A binder to the catalytic subunit of bacterial molybdopterin synthase faces a mixed surface. Tryptophan, tyrosine and methionine side chains lie among lysines, glutamates and glutamines, so the binder must cover nonpolar groups while finding partners for the polar ones it takes out of water.

The target sequence: MDRVTSHKSRTTIRSSKEPSPSKKKEVRRTRDTDFFKITSQKIKIEEVIRKVFDAEAGALVVFIGTVRKTSRGREIKYLEYEAYKEMALKEFRKIAKVIKESWNIRRLAIVHRLGKLNLGEASVLIAVSAPHRKEAYQASRYIIEKLKQSIPIWKKEVWEGGEEWIQGS

The starting design, a 71-residue minibinder: DDSLTVTIPIDKNRKPSDKLKIEGVETEYGWAVVFQYKDNVYARYYDYKTGKSEFEKYPLSEVDSIKVTFR

Predicted complex (target, then binder):
């Protein structure tokens, strides 16, 4: 035993119960209308919004997260985002599955930027199209909240006297 | 049975770098990742069932591995 064992946090986890017995007769994966991207380049906002246009959609909701000047009592110079990319993309797909099981939506896009971002730059864009506005709002809200909790993305805040990594998005 | 522990070892021979090397594991209960930045190790996990997420920082000199227990 030549190390400090860091035993951190507990969660209330169910276990034991294995997968549901019946399989569904027809298993369909998410249609190729989902657009997920993690990129070091500036987000091409209009191009991403176009990814969710759909002839059967009467509503389109967009959320853009931007870099704020103030955070936790500090004046931010810039942010740096980093991610565990492949795991983050898998988590996007899990979010999409829940969304499509919960609401009648048409198309979904999630784009997250990595690297250095200056004040006011877009770090994340979420776009959802649906037949009607209620579903579009509900789905977009769910996505925004889940991104803050469940995606392995971090940001480094940089200010005049220092820097600190915190959980991101 | 009612829990799962994952262990992510720390490469203490890694050269210092401003680029993060992120290591992680995904399980049916959640995910856990670690990375080193300067003299610290950072760890984060997310529990799929409870929605609990934590982000923790440890001095590199005090840690050889990070263990995360999902219950």
């Amino acid at each position: 035993m030549d190390r400090v064992t860091s035993h951190k946090s507990r969660t209330t986890i169910r276990s034991s119960k294995e997968p549901s017995p019946s399989k569904k007769k027809e298993v369909r994966r998410t249609r190729d209308t989902d657009f997920f991207k993690i990129t070091s380049q500036k987000i091409k906002i209009e191009e991403v919004i176009r990814k969710v246009f759909d002839a059967e959609a009467g509503a389109l909701v967009v959320f853009i997260g931007t870099v704020r000047k103030t955070s936790r009592g500090r004046e931010i110079k810039y942010l740096e985002y980093e991610a565990y990319k492949e795991m983050a993309l898998k988590e996007f797909r899990k979010i999409a599955k829940v969304i499509k099981e919960s609401w009648n939506i048409r198309r979904l896009a999630i784009v997250h930027r990595l690297g250095k971002l200056n004040l006011g730059e877009a770090s994340v864009l979420i776009a959802v199209s649906a037949p009607h506005r209620k579903e579009a709002y509900q789905a977009s809200r769910y996505i925004i909240e889940k991104l803050k909790q469940s995606i392995p993305i971090w940001k480094k805040e940089v200010w005049e006297g220092g820097e600190e990594w915190i959980q991101g998005s | 049975d009612d829990s799962l522990t994952v262990t992510i070892p720390i490469d203490k021979n890694r050269k210092p770098s401003d680029k993060l090397k992120i290591e992680g594991v995904e399980t049916e209960y959640g995910w856990a990742v670690v990375f080193q930045y300067k003299d610290n190790v950072y760890a984060r996990y997310y529990d799929y069932k409870t929605g609990k997420s934590e982000f923790e920082k440890y001095p590199l000199s005090e840690v050889d591995s990070i263990k995360v227990t999902f219950r």

All structures and binding outcomes here are computed from predicted interfaces, not measured. Each candidate is made from, and compared with, the best design so far, called the parent.

## Candidate 1: Gly24Trp and Asp47Thr

For this binder, Gly24Trp with Asp47Thr is predicted to hinder binding severely. The binder's Gly24, on its second strand, only grazes target Tyr84 and Met87. Tryptophan packs against Tyr84 and hydrogen-bonds to it, but the binder moves: its Ile22 loses Tyr84, and its Val33 loses both target residues. Thr47 also gives up the aspartate's contact with target Ile13. The large ring may displace more packing than it adds, although either mutation could be responsible. The parent stays.

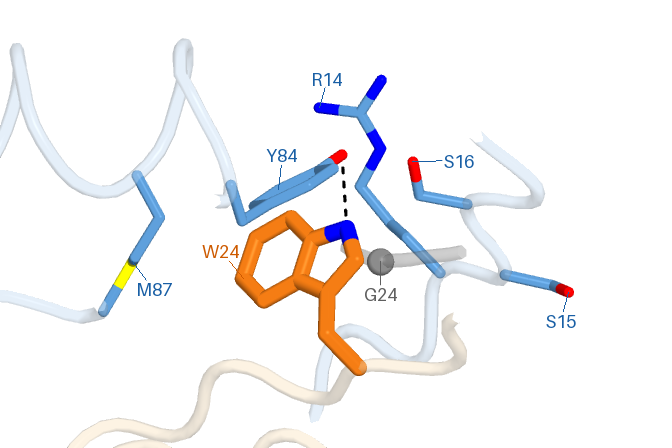
Gly24Trp near target Tyr84 and Met87, with the old side chain in gray, the new one in orange and target residues in blue. Here and below, any dashes link polar atoms that lie close in one sampled model; the description keeps to bonds found in a majority of the models.

## Candidate 2: Phe35Tyr

The Phe35Tyr variant is expected to bind the target less avidly than the parent. On the binder's third strand, either ring packs against target Trp154 and Trp165, so the contacts do not explain the loss. Possibly the added hydroxyl sheds water without finding a hydrogen-bond partner. Phenylalanine is kept.

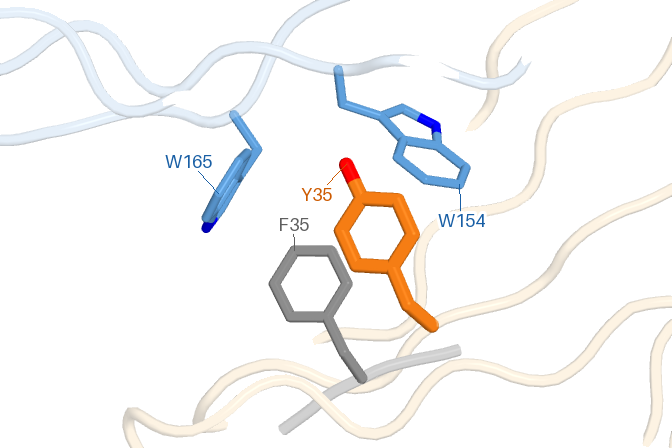
Phe35Tyr beside target Trp154 and Trp165.

## Candidate 3: Phe35Val

If Phe35Val were made, predicted binding would be badly compromised. Valine still touches target Trp154 but no longer reaches Trp165. The binder shifts, and its Tyr37 stops packing on target Lys156. Being nonpolar seems insufficient here: the side chain apparently needs the reach of a ring to span both tryptophans. The mutation is dropped.

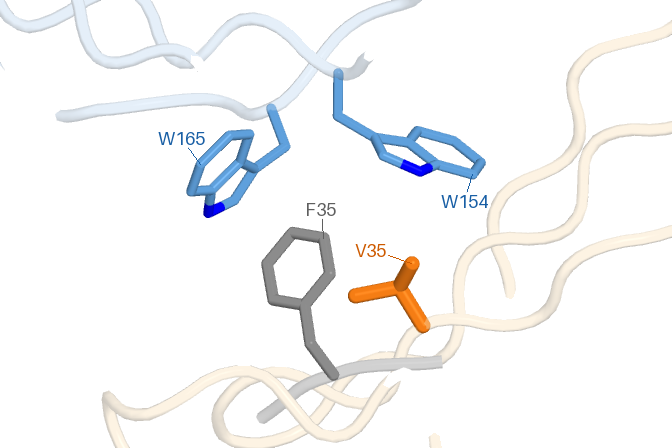
Phe35Val with target Trp154 and Trp165.

## Candidate 4: Tyr48Gly

Our calculations indicate that Tyr48Gly disfavors complex formation. From a binder loop, Tyr48 hydrogen-bonds to Glu91 and Lys94 on a target helix and packs against Glu91. A tyrosine hydroxyl can both donate and accept hydrogen bonds, which suits this acid and base pair. Glycine keeps no steady contact and the pose changes, so the missing side chain is the likely cost. Tyrosine remains.

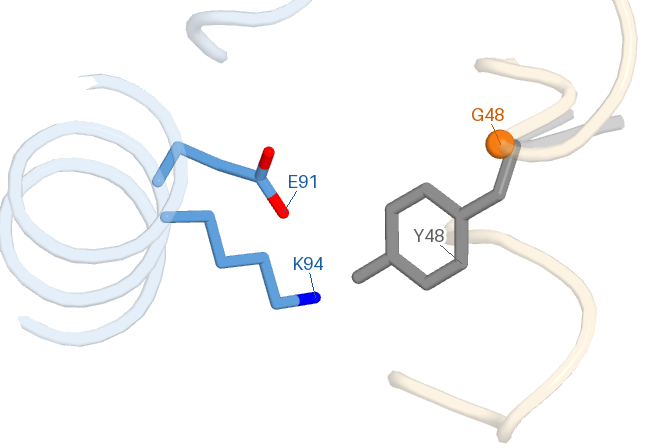
Tyr48Gly next to target Glu91 and Lys94.

## Candidate 5: Lys49Asn and Glu54Leu

For this binder, Lys49Asn with Glu54Leu is predicted to be roughly binding-neutral. The binder's loop residue 49 loses a faint contact with target Arg14, while strand residue 54 only brushes target Gln167 before and after. Both look peripheral. The pose shifts and binder Arg44 stops packing on target Trp154, with little net effect. Neither mutation is adopted.

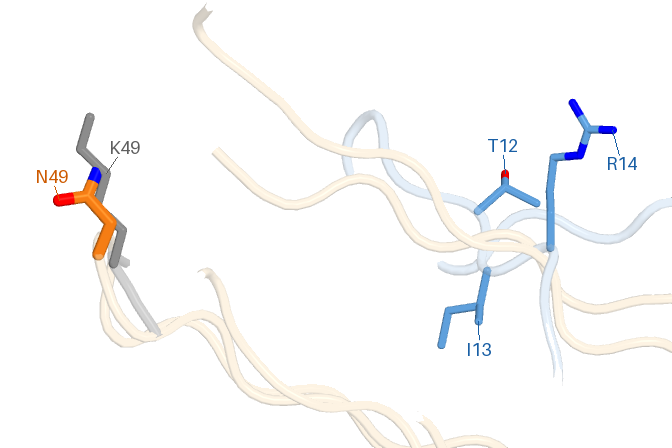
Lys49Asn near target Thr12, Ile13 and Arg14.

## Candidate 6: Gly24Tyr and Tyr58Trp

The variant with Gly24Tyr and Tyr58Trp is expected to bind far less avidly than the parent. Binder Tyr24 packs on target Tyr84, and Trp58 trades target Lys8 for Val4, Thr5 and Ser6. As the binder repositions, its Glu26, Trp31 and Val33 lose contacts with target Lys94, Glu91 and Tyr84, respectively. Both rings tried at position 24 thus coincide with disrupted packing, which suggests crowding, though neither is tested alone. The parent is unchanged.

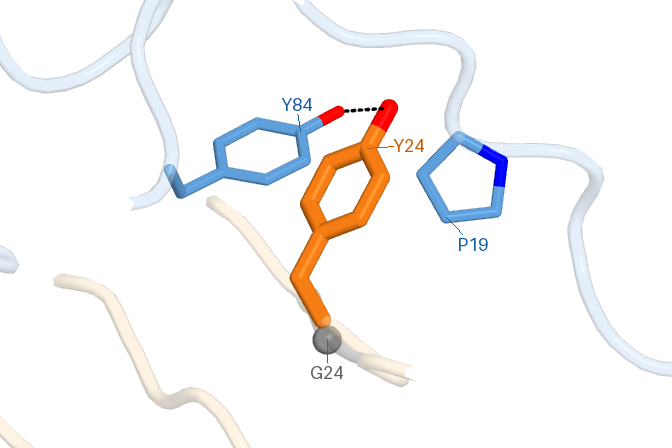
Gly24Tyr near target Pro19 and Tyr84, with the old binder laid onto the new pose.

## Candidate 7: Asp2Arg and Glu54Lys

If Asp2Arg and Glu54Lys were made, modelled binding would be almost untouched. Near the binder's N-terminus, residue 2 loses a glancing contact with target Ser15, and residue 54 again just skims target Gln167. The pose moves, but these two charge reversals appear to matter little, plausibly because neither residue has a close partner. They are not carried forward.

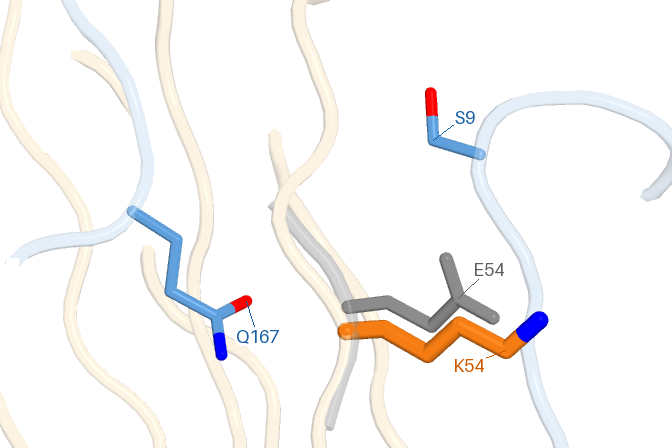
Glu54Lys with target Ser9 and Gln167.

## Candidate 8: Phe35Val and Lys49His

Our calculations indicate that Phe35Val with Lys49His strongly disfavors complex formation. Binder Val35 again misses target Trp165, and nearby Tyr37 stops packing on target Lys156 and Glu163. His49 loses only the lysine's light touch on target Arg14. Since Phe35Val alone gives a large predicted loss, it is enough to account for this result. Both mutations are discarded.

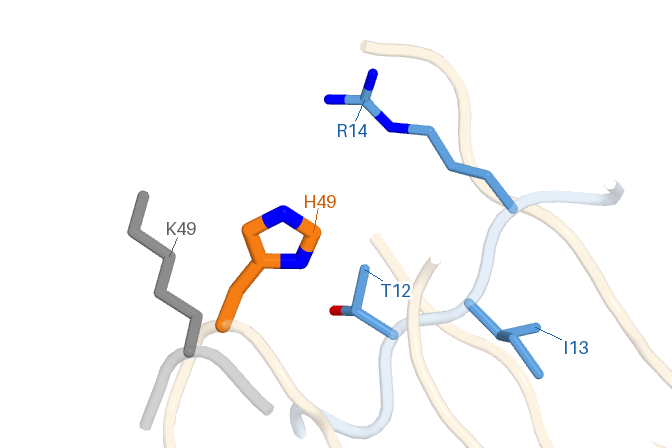
Lys49His near target Thr12, Ile13 and Arg14.

## Candidate 9: Glu26Leu and Arg44Gln

For this binder, Glu26Leu with Arg44Gln is predicted to help binding. The binder's Glu26, on the second strand, forms salt bridges with target Lys90 and Lys94 but also sits near the like charge of Glu91. Leucine gives up the bridges, removes that repulsion and packs on target Met87 and Lys90.

On the binder's fourth strand, Arg44 hydrogen-bonds to the target backbone at Gln149, Ile151 and Ile153, and to Gln167. Glutamine instead hydrogen-bonds to target Trp154 and still packs on Gln167. In the shifted pose, binder Ser53 gains a hydrogen bond to Gln167, while Tyr48 loses its bond to target Lys94.

Charged groups are costly to take out of water, which may explain why neutral replacements do better despite the lost bonds. The credit cannot be divided between the two mutations. This candidate becomes the parent.

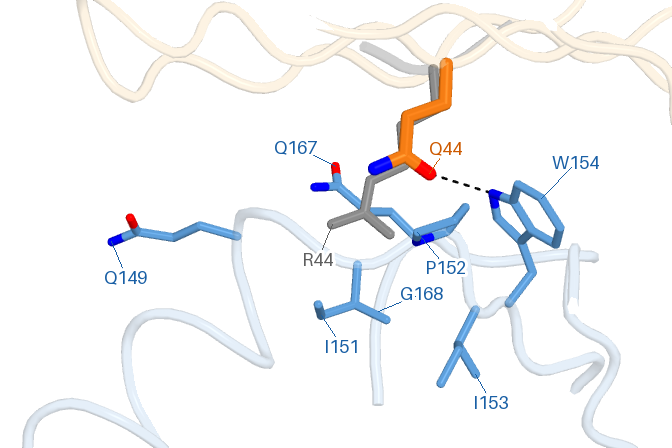
Arg44Gln among target Gln149, Ile151, Ile153, Trp154 and Gln167.

## Candidate 10: Phe55Ser

The Phe55Ser variant is expected to bind much less avidly than the parent. From the binder's fifth strand, Phe55 lies against target Trp154, Trp165, Ile166 and Gln167. Serine retains only a trace of contact with Gln167. The binder shifts and its Gln44 now packs on Trp154, but this apparently cannot replace the broad nonpolar cover of the ring. Phe55 stays.

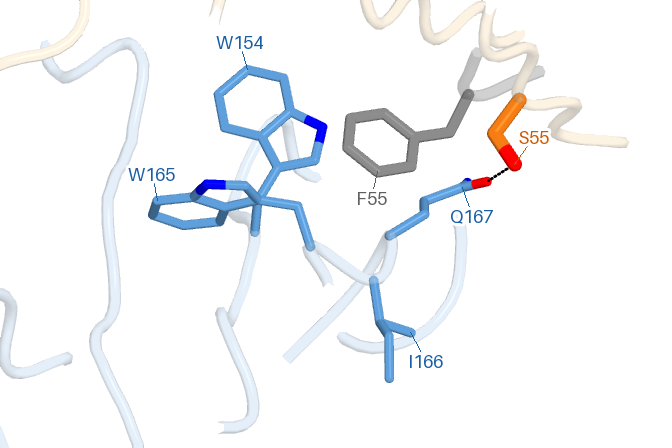
Phe55Ser with target Trp154, Trp165, Ile166 and Gln167.

## Candidate 11: Phe55Asp

If Phe55Asp were made, predicted binding would be severely compromised. Aspartate packs only on target Gln167, and binder Gln44 again settles against target Trp154 in an altered pose. A carboxylate is a poor match for a largely nonpolar patch, but uncharged serine also fares badly, so the missing ring is the simpler explanation. The parent is retained.

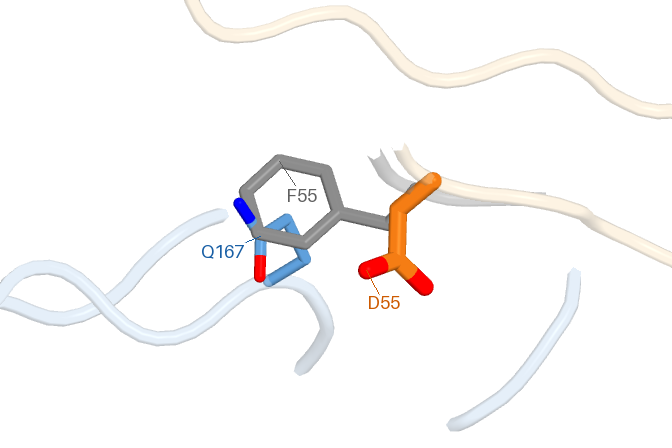
Phe55Asp beside target Gln167, with the old binder laid onto the new pose.

## Candidate 12: Tyr48Phe

Our calculations indicate that Tyr48Phe strongly disfavors complex formation. In this parent, binder Tyr48 packs on target Glu91 and Lys94 and hydrogen-bonds to Glu91. Phenylalanine preserves the packing but loses the bond, and the pose shifts. Together with the glycine result, this suggests that the hydroxyl matters. The contacts do not explain why this loss exceeds that for glycine, which is tested in a different parent. Tyrosine is kept.

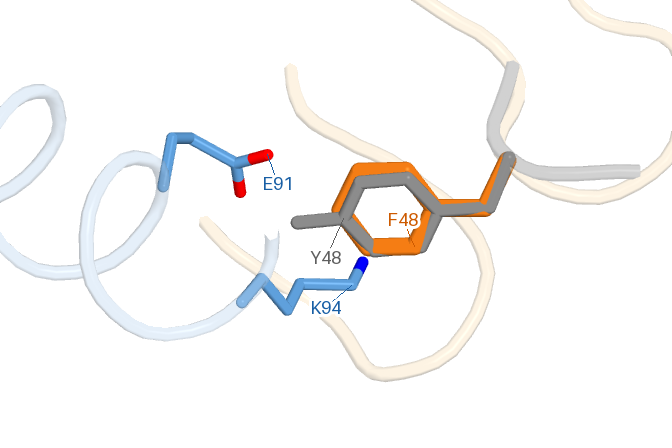
Tyr48Phe beside target Glu91 and Lys94, with the old binder laid onto the new pose.

## Candidate 13: Lys67Ser

For this binder, Lys67Ser is predicted to help binding. On the binder's sixth strand, Lys67 makes only marginal contact with target Lys8. Ser67 forms a backbone-to-backbone hydrogen bond with target Thr5 and another hydrogen bond with His7. The pose adjusts, and binder Ile22 gains packing on target Ala83. A small polar residue in place of a long cation may let this strand pair with the target's N-terminal segment, which itself carries positive charges. This candidate is the new parent.

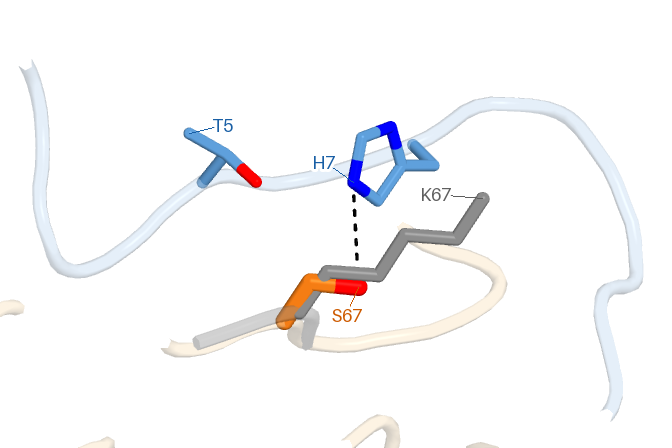
Lys67Ser with target Thr5 and His7, the old binder being laid onto the new pose.

## Candidate 14: Leu20Lys and Ser61Thr

The variant with Leu20Lys and Ser61Thr is predicted to bind less avidly than the parent. Both sit in binder loops. Leu20 packs on target Glu82 and Trp165, whereas lysine only grazes these and Glu80, forming no salt bridge with either acid. Thr61 loses the serine's backbone hydrogen bond to target Lys8, and binder Ile22 leaves target Ala83 as the pose changes. Any of these losses could contribute, and neither mutation is kept.

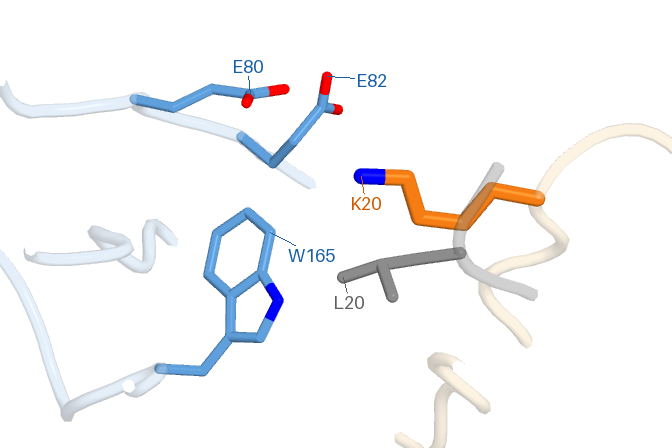
Leu20Lys near target Glu80, Glu82 and Trp165.

## Candidate 15: Ser65Pro and Ser67Leu

If Ser65Pro and Ser67Leu were made, modelled binding would be compromised. The binder's Ser65 and Ser67 pair through their backbones with target His7 and Thr5. Proline, which lacks a backbone NH, makes no steady contact, and leucine merely brushes target Arg10 and Thr12. The binder moves, and its Ile22 again loses target Ala83. Disrupted strand pairing is the likely cause, though each mutation's share is unknown. Both serines stay.

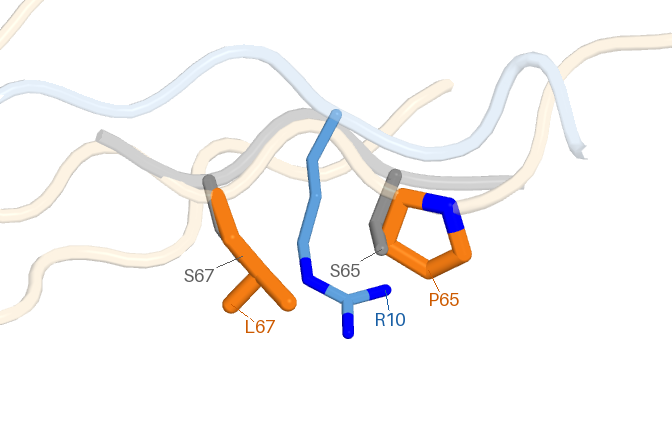
Ser65Pro and Ser67Leu near target Arg10, with the old binder laid onto the new pose.

## Candidate 16: Gly51Glu

Our calculations indicate that Gly51Glu is essentially neutral toward complex formation. On the binder's fifth strand, Gly51 scarcely meets target Gln149, while glutamate forms a salt bridge with target Lys146. The new ion pair may only repay the cost of shedding water and ordering two flexible side chains. It is not adopted.

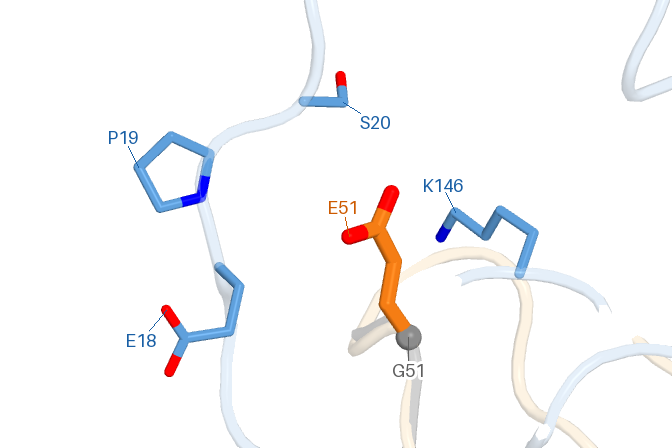
Gly51Glu with target Lys146, Glu18, Pro19 and Ser20, the old binder being laid onto the new pose.

## Candidate 17: Tyr46Asn and Thr69Glu

For this binder, Tyr46Asn with Thr69Glu is predicted to be about binding-neutral. Binder Tyr46 hydrogen-bonds to target Lys146 and packs on Gln149 and Ser150; asparagine packs on and hydrogen-bonds to Ser150 only. Binder residue 69 switches its backbone pairing from target Arg3 to Ile13. Elsewhere, binder Gln44 gains a bond to the backbone of target Gln149, and Ser53 loses its bond to target Gln167. These exchanges may roughly cancel, and the parent stands.

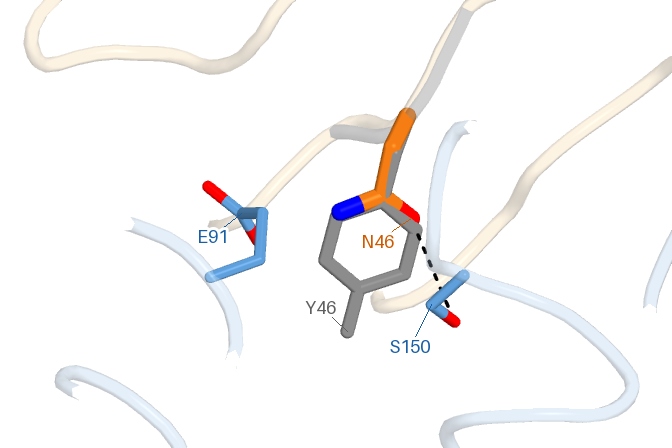
Tyr46Asn near target Glu91 and Ser150, with the old binder laid onto the new pose.

## What the target asks of a binder

The best design is candidate 13, carrying Glu26Leu, Arg44Gln and Lys67Ser. It is predicted to bind far better than the starting design, with a confidently modelled interface.

Its sequence: DDSLTVTIPIDKNRKPSDKLKIEGVLTEYGWAVVFQYKDNVYAQYYDYKTGKSEFEKYPLSEVDSISVTFR

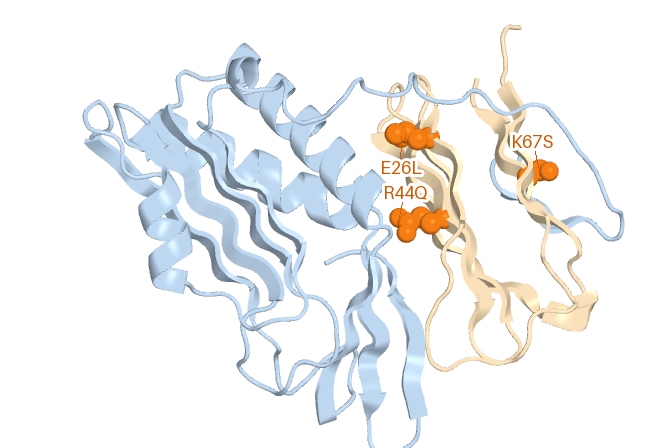
The final complex, with the target in pale blue, the binder in pale orange and side chains that differ from the start as orange spheres.

The predictions favor phenylalanine at binder positions 35 and 55, covering target Trp154 and Trp165, and tyrosine at 48, hydrogen-bonding to target Glu91. Binder Leu20, Ile22, Trp31, Val33 and Tyr37 extend the packing, although none is tested alone.

They also favor neutral Leu26 and Gln44, as a pair, over the original charged residues. Along the binder's sixth strand, they favor a small polar residue at 67 and a backbone free to pair with target Arg3, Thr5 and His7.

The changes to avoid, on these predictions, are shrinking either phenylalanine, adding a hydroxyl at 35 and removing the one at 48. Large rings at 24, lysine at 20 and proline at 65 are suspect, but appear only alongside other mutations. Charge changes at the rim, even one that adds a salt bridge, bring little predicted benefit.